The target was a Uma2 family endonuclease from Nocardiopsis.

Target sequence: MGIAVIEEKPGETAVDDRWETLLHAWREVDMPDGWRAEIRKEGIVLVPPPAAKHNDIPDWIARQLYPVLPREIAFHQGSGVVIADQARLRSPDIVLFNRAAMPERRGEGIDPDEVLLVAEIASKDNARDDREAKRVEYATAGIPLYLLIDGYDPRGPRITLFSNPRGTDYSDSHAVEWGEPIDLPEPFDVKLDTSEFTVPSD

Starting minibinder sequence: VNEDDVREILDLIRRGLVLYGRWRNGEYTEAVRDLFGKYVDSDPNVGPEVDVGKYPEFIDIIRRAVDPDDLL

Modelled complex:
């Protein structure tokens, strides 16, 4: 199982010049419905729409959060988070962020300083290195909460909340087995029920 | 920002999406097999991310394989 990535152009020397070019292209790209674009180490990567089964988990999460989520916190699926200091742009499965910081223009991304939580639903095809890269990127960006929903964890399906980012990693983590509730701290203060999350069969 | 570089990236993206669509539809031309051959056993709904510009030789394949009229 391979992941296709866009390599850096030969001879490019300044990270800022390459980043600005990739970011400009990202802003202008005209994606088919449901597609996402990310900027990774190797360049621009186009991500096809997830399967309906994959999308059911964000639906169950939204049902539990909307009743308690302050109006000031936006819930987006697949919106771009621009981690400019690392020359990265990620489209997490879920982004909870300050609504007042909503990007005003088409193709603008969310400022990671305004993000409260990102959630990622692991797929069978994710490389281990990509999964670890996301955790380091989010922690380095100072994103307070990272919820990893990992049906392919070697220790068995599980859900992990990483918190308290420090330097280049999260200093705290709390994992539950798939199907067990997991606490989301302030500002959410909810015991997230995971029993309806469909366990990956493949 | 070099606008020519941006235009080139966007052109490669459009061409890659055309070839991805051919792969999804089972049109396994030489270009499709060269770009997506390692994903033959992949789930199409979770399958290959479109990698436009991974290697210089792939850039040439993409440009030759997609007729400009197919980009309209």
């Amino acid at each position: 199982m391979g992941i296709a990535v866009i390599e850096e152009k030969p001879g490019e020397t300044a990270v800022d010049d390459r980043w600005e070019t990739l970011l400009h292209a990202w802003r202008e790209v005209d994606m088919p419905d449901g597609w996402r674009a990310e900027i990774r180490k190797e360049g621009i990567v186009l991500v096809p729409p997830p399967a309906a089964k994959h999308n059911d988990i964000p639906d169950w999460i939204a049902r539990q959060l909307y009743p308690v989520l302050p109006r000031e916190i936006a819930f987006h699926q697949g919106s771009g988070v621009v981690i400019a200091d690392q020359a990265r742009l990620r489209s997490p499965d879920i982004v909870l962020f300050n609504r007042a910081a909503m990007p005003e223009r088409r193709g603008e991304g969310i400022d990671p300083d305004e993000v409260l939580l990102v959630a990622e639903i692991a797929s069978k095809d994710n490389a281990r290195d990509d999964r670890e890269a996301k955790r380091v990127e989010y922690a380095t960006a100072g994103i307070p909460l990272y919820l990893l929903i990992d049906g392919y964890d070697p220790r068995g399906p599980r859900i992990t909340l990483f918190s308290n980012p420090r330097g280049t990693d999260y200093s705290d983590s709390h994992a539950v087995e798939w199907g067990e509730p997991i606490d989301l701290p302030e500002p959410f203060d909810v015991k997230l029920d995971t029993s309806e999350f469909t366990v990956p069969s493949d | 920002v070099n606008e020519d570089d941006v235009r080139e990236i966007l052109d490669l993206i459009r061409r890659g999406l055309v070839l991805y669509g051919r792969w999804r539809n089972g049109e396994y031309t030489e270009a499709v097999r060269d770009l997506f051959g390692k994903y033959v056993d992949s789930d199409p709904n979770v399958g290959p991310e479109v990698d436009v510009g991974k290697y210089p030789e792939f850039i040439d394949i993409i440009r030759r394989a997609v007729d400009p009229d197919d980009l309209l």

Binding was never measured; all structures and outcomes here are computed predictions.

## Step 1: positions 6, 9, 10 and 39

Carrying alanine in place of the binder's Val6 and Leu10, glutamate in place of Ile9 and phenylalanine in place of Tyr39, the modelled complex appeared less stable than the starting one. No reliable pose emerged. Val6, Ile9 and Leu10, on the binder's first helix, had surrounded target Ala25, so shrinking or charging them probably spoiled a hydrophobic patch. The starting sequence remained the working design.

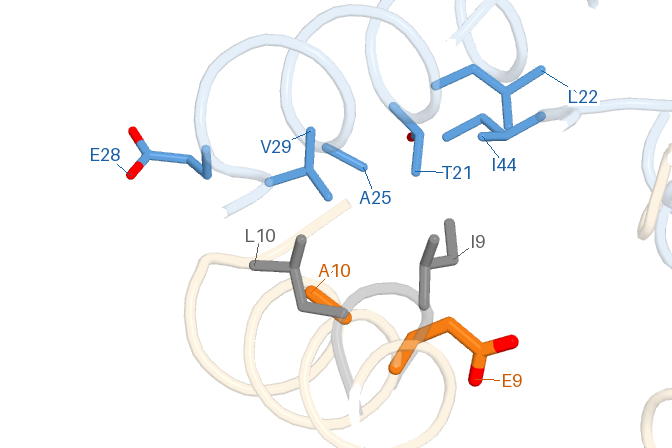
Binder Glu9 and Ala10 overlaid on the earlier pose near target Ala25, Glu28 and Val29, with old side chains gray, new ones orange and target residues blue. Dashes in these pictures mark polar contacts in a single prediction; only those that persist from model to model count as bonds in the text.

## Step 2: position 17

Glutamate in place of Leu17 seemed to diminish predicted affinity. The leucine had rested against target Pro32, Trp35 and Leu46, whereas the variant could not be placed with confidence. Burying a charge against that nonpolar surface was probably too costly, and Leu17 stayed.

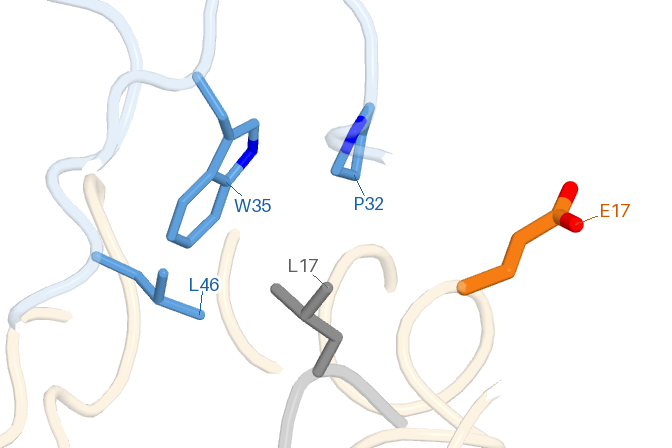
Glutamate in place of Leu17, overlaid on the earlier pose beside target Pro32, Trp35 and Leu46.

## Step 3: positions 9, 17, 51 and 55

I judged leucine in place of Ile9, phenylalanine in place of both Leu17 and Asp51, and aspartate in place of Tyr55 roughly neutral for predicted binding. In a shifted pose, Leu9 and Phe17 kept the old contacts and added target Ile44 and Met31, respectively. Position 51 traded target Ala4 for Glu42 and Val45. The extra contacts brought no net benefit, and the set was dropped.

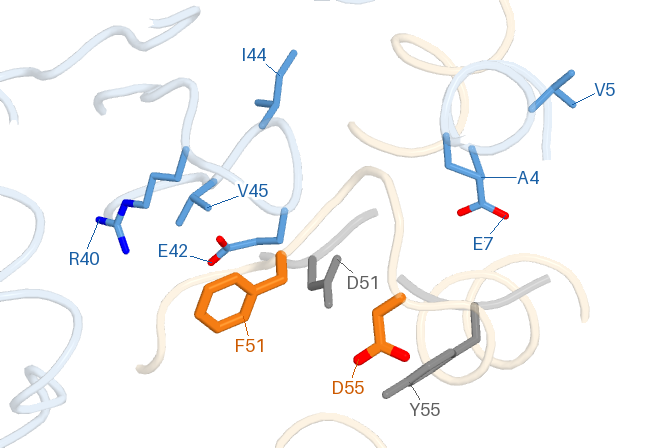
Phenylalanine in place of Asp51 and aspartate in place of Tyr55, with target Ala4, Glu42 and Val45.

## Step 4: position 54

Due to phenylalanine in place of Lys54, the predicted interaction was reinforced. The loop lysine had only grazed target Val5 and Ile6, while the ring settled against target Ile3, and binder Val6 gained target Thr21. An aromatic side chain plausibly suited this nonpolar stretch better than a charged one. This became the working design.

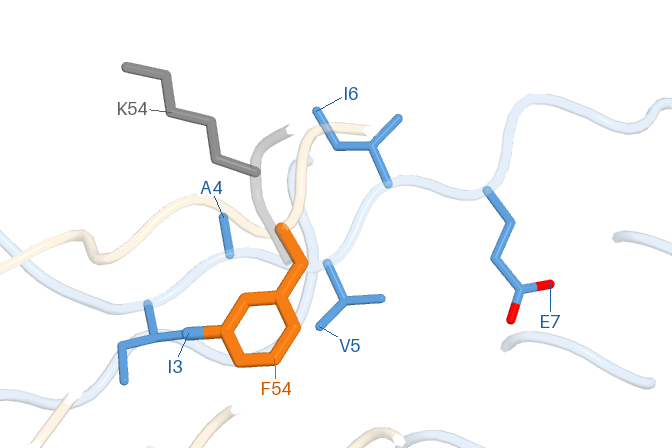
Phenylalanine in place of Lys54, beside target Ile3, Val5 and Ile6.

## Step 5: positions 9, 17, 51 and 55 alongside Phe54

With leucine in place of Ile9, phenylalanine in place of both Leu17 and Asp51, and aspartate in place of Tyr55, the binder was expected to bind less avidly than the new working design. The pose moved: Phe51 lay against target Met1, Gly2 and Glu42, and binder Ile13 lost target Ile44. That loss may have outweighed the broader contacts of Leu9. The same set had been neutral before Phe54, so its effect depended on the background. It was dropped again.

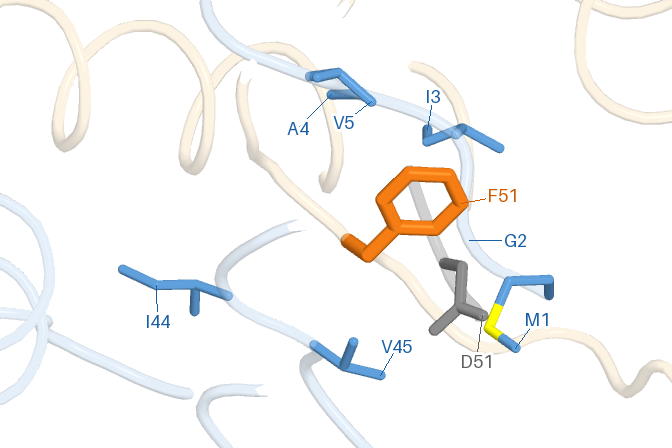
Phenylalanine in place of Asp51 near target Met1, Gly2 and Ala4, with the old binder overlaid on the new pose.

## Step 6: position 51

Phenylalanine in place of Asp51 was flagged as making possibly no difference to predicted affinity. It removed a negative charge near target Glu42 and made contact with Val45. Binder Tyr20 gained target Pro48 while binder Val6 lost target Thr21, so gains and losses may have cancelled. Asp51 stayed.

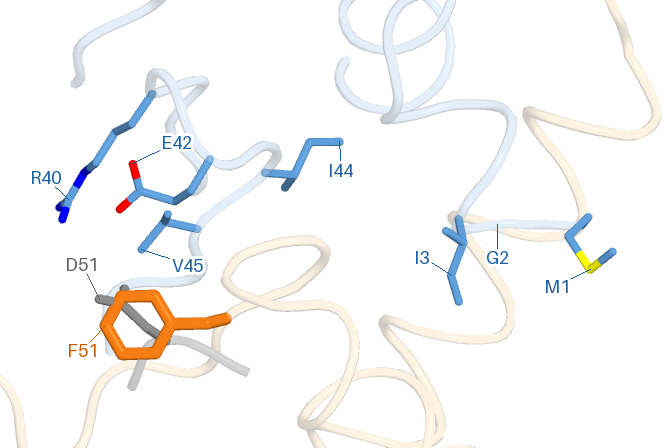
Phenylalanine in place of Asp51, with target Arg40, Glu42 and Val45.

## Step 7: positions 17, 20, 35 and 54

Carrying proline in place of Leu17, arginine in place of Tyr20, tyrosine in place of Leu35 and leucine in place of Phe54, the modelled complex appeared far less stable than the working design's. It had no dependable pose and was discarded. Leu17 and Tyr20 had both touched target Trp35, and proline may also have distorted their helix, though no substitution was tested alone.

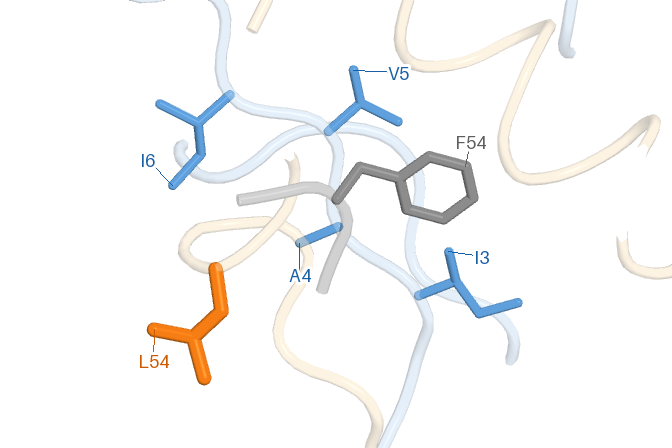
Leucine in place of Phe54, overlaid on the earlier pose near target Ile3 through Ile6.

## Step 8: position 60

Asparagine in place of Asp60 seemed to diminish predicted affinity sharply, leaving the pose uncertain. Asp60, on the third helix, had made no lasting target contact, so the contacts did not explain the result. The aspartate stayed.

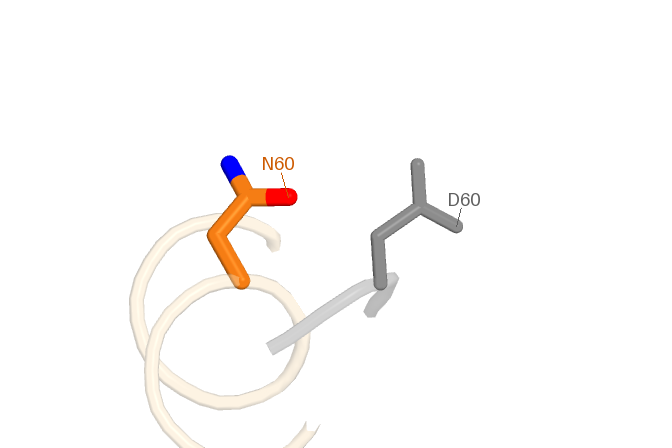
Asparagine in place of Asp60, overlaid on the earlier pose, with no target residue close enough to draw.

## Step 9: position 3

I judged leucine in place of Glu3 a heavy loser for predicted binding. Glu3 had no consistent partner on the target, yet the variant found no convincing pose. Acidic residues often stabilize the start of a helix, but that explanation remained a guess. Glu3 was retained.

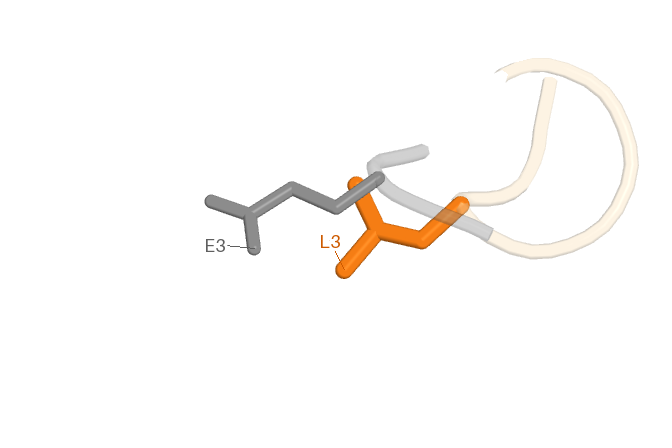
Leucine in place of Glu3, with no target residue within drawing range.

## Step 10: position 49

Due to histidine in place of Glu49, the predicted interaction was undermined. The loop glutamate had formed a salt bridge with target Arg40; histidine held no steady contact, and the binder shifted. Losing the charge pair was the likely cause, and Glu49 stayed.

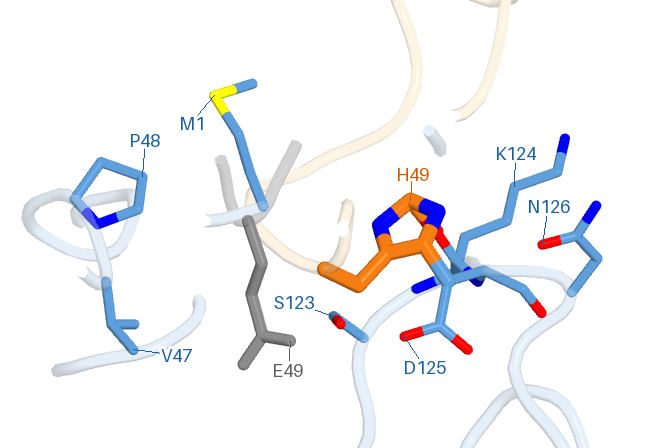
Histidine in place of Glu49, with target Val47, Pro48 and Asp125.

## Step 11: position 9

With alanine in place of Ile9, the binder was expected to bind far less avidly, and its placement became unreliable. Ile9 had leaned on target Ala25, and a methyl group was probably too short to fill that space. The isoleucine was kept.

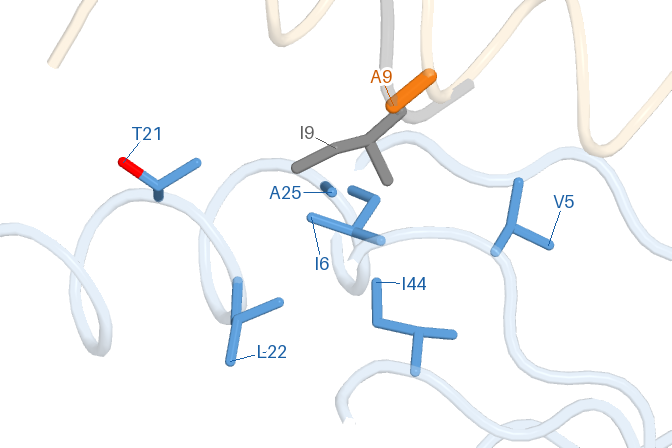
Alanine in place of Ile9, near target Thr21, Leu22 and Ala25.

## Step 12: positions 5, 27, 51 and 52

Leucine in place of Asp5, valine in place of Glu27, tyrosine in place of Asp51 and isoleucine in place of Val52 were together flagged as possibly neutral for predicted affinity. In an altered pose, Leu5 met target Thr21, Tyr51 met target Val45 and Ile52 met target Leu46, while Val27 stayed clear. Added nonpolar contact again gave no net gain, and the working design stood.

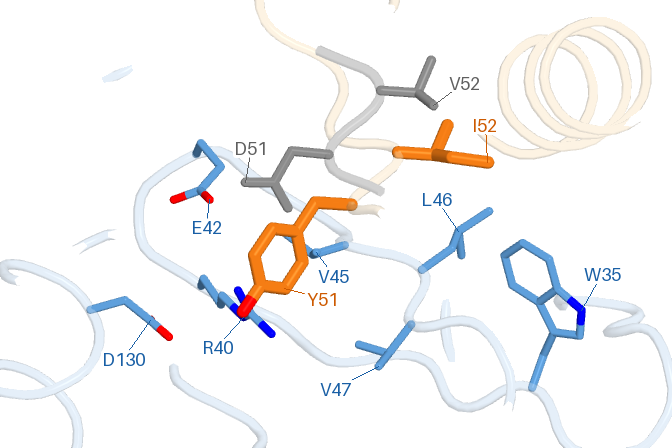
Isoleucine in place of Val52 and tyrosine in place of Asp51, with target Glu42, Val45 and Leu46.

## Step 13: positions 33, 47, 51 and 59

Carrying leucine in place of Arg33, arginine in place of Gly47, phenylalanine in place of Asp51 and aspartate in place of Ile59, the modelled complex appeared far more stable than the working design's. Gly47 had only brushed target Asp125, whereas Arg47 lay against target Pro48 and hydrogen-bonded to the backbone of Pro49. Phe51 covered target Val45, and positions 33 and 59 made no lasting contact.

As the pose shifted, binder Tyr20 reached target Pro48, Phe54 reached target Thr21, and Tyr55 hydrogen-bonded to the backbone of target Gly43. Phe51 alone had been neutral, so the gain apparently needed at least one other substitution; Arg47 was plausible but never isolated. All four entered the working design.

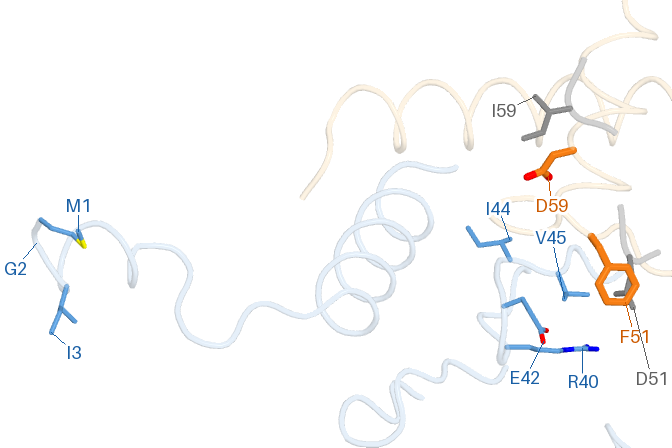
Phenylalanine in place of Asp51 and aspartate in place of Ile59, with target Arg40, Glu42 and Val45.

## Step 14: positions 5, 10, 50 and 51

Leucine in place of Asp5, glutamate in place of Leu10, isoleucine in place of Val50 and tyrosine in place of Phe51 seemed to diminish predicted affinity greatly. No trustworthy pose remained, and the set was rejected. Leu10 had sat against target Ala25, Glu28 and Val29, where glutamate might both lose packing and meet a like charge. A bulkier residue at 50 could also have disturbed the pairing with target Leu46.

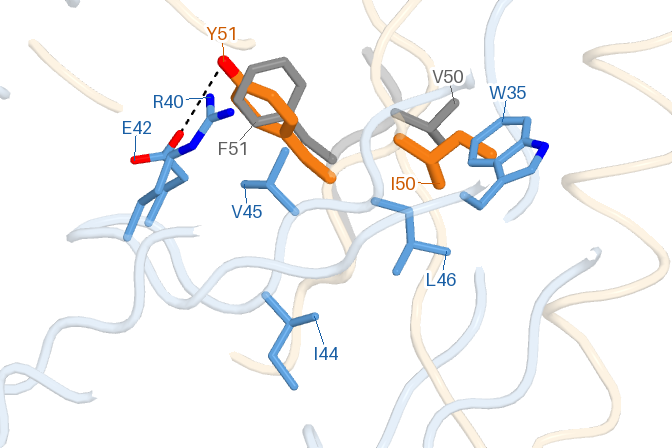
Isoleucine in place of Val50 and tyrosine in place of Phe51, with target Trp35, Val45 and Leu46.

## Step 15: positions 36, 38, 55 and 63

I judged leucine in place of Phe36, glutamate in place of Lys38, aspartate in place of Tyr55 and proline in place of Arg63 a large setback for predicted binding. The pose was unresolved, and none was kept. Of these residues, only Tyr55 had consistently touched the target, at Glu42 and Gly43. Repulsion between Asp55 and target Glu42 was one possible cause, and proline disrupting the binder's third helix was another.

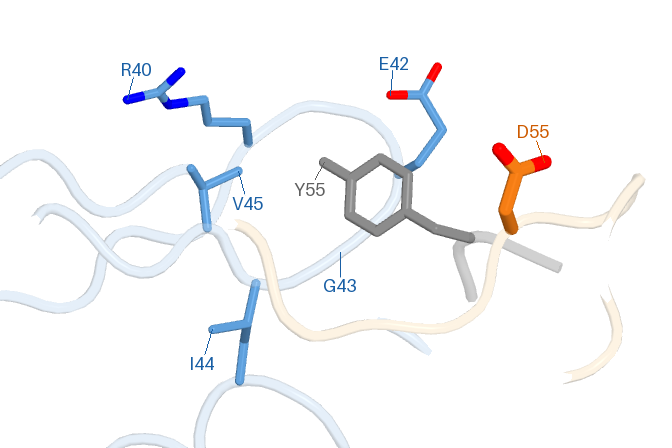
Aspartate in place of Tyr55, overlaid on the earlier pose beside target Glu42 and Gly43.

## What the predictions favored

The best design came from step 13 and was predicted to bind far better than the start, with a confident interface. It carried Leu33, Arg47, Phe51 and Asp59, plus Phe54 from step 4.

Final sequence: VNEDDVREILDLIRRGLVLYGRWRNGEYTEAVLDLFGKYVDSDPNVRPEVFVGFYPEFDDIIRRAVDPDDLL

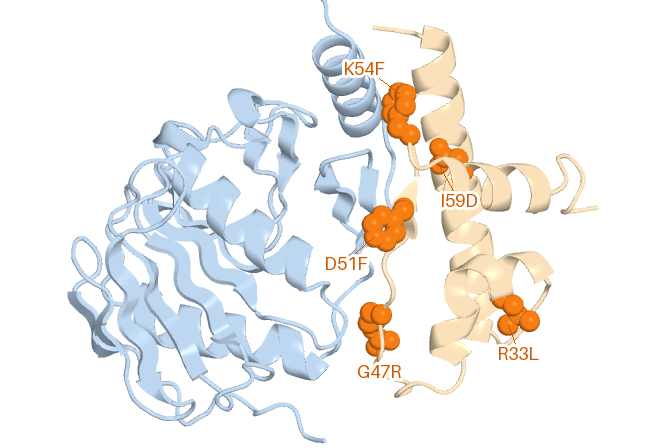
The final complex, with the target pale blue, the binder pale orange and side chains changed from the start as orange spheres.

The predictions favored a hydrophobic face on the binder's first helix. Val6, Ile9 and Leu10 gathered around target Ala25, while Ile13, Leu17 and Tyr20 covered a patch including target Val29, Trp35 and Leu46. Beside it, binder Val50 and Val52 formed backbone hydrogen bonds with target Leu46 and Ile44.

In the flanking loops, they favored an acid at 49 for target Arg40, and phenylalanine over lysine at 54, which finally rested on target Arg18, Thr21 and Leu22. Arg47 by target Pro48, Phe51 on target Val45 and Tyr55 at target Gly43 were supported only in combination.

They argued against shrinking or charging the helix face, losing the salt bridge and, less directly, putting proline in helices. Binder Glu3 and Asp60 were also worth keeping, despite lying outside the interface.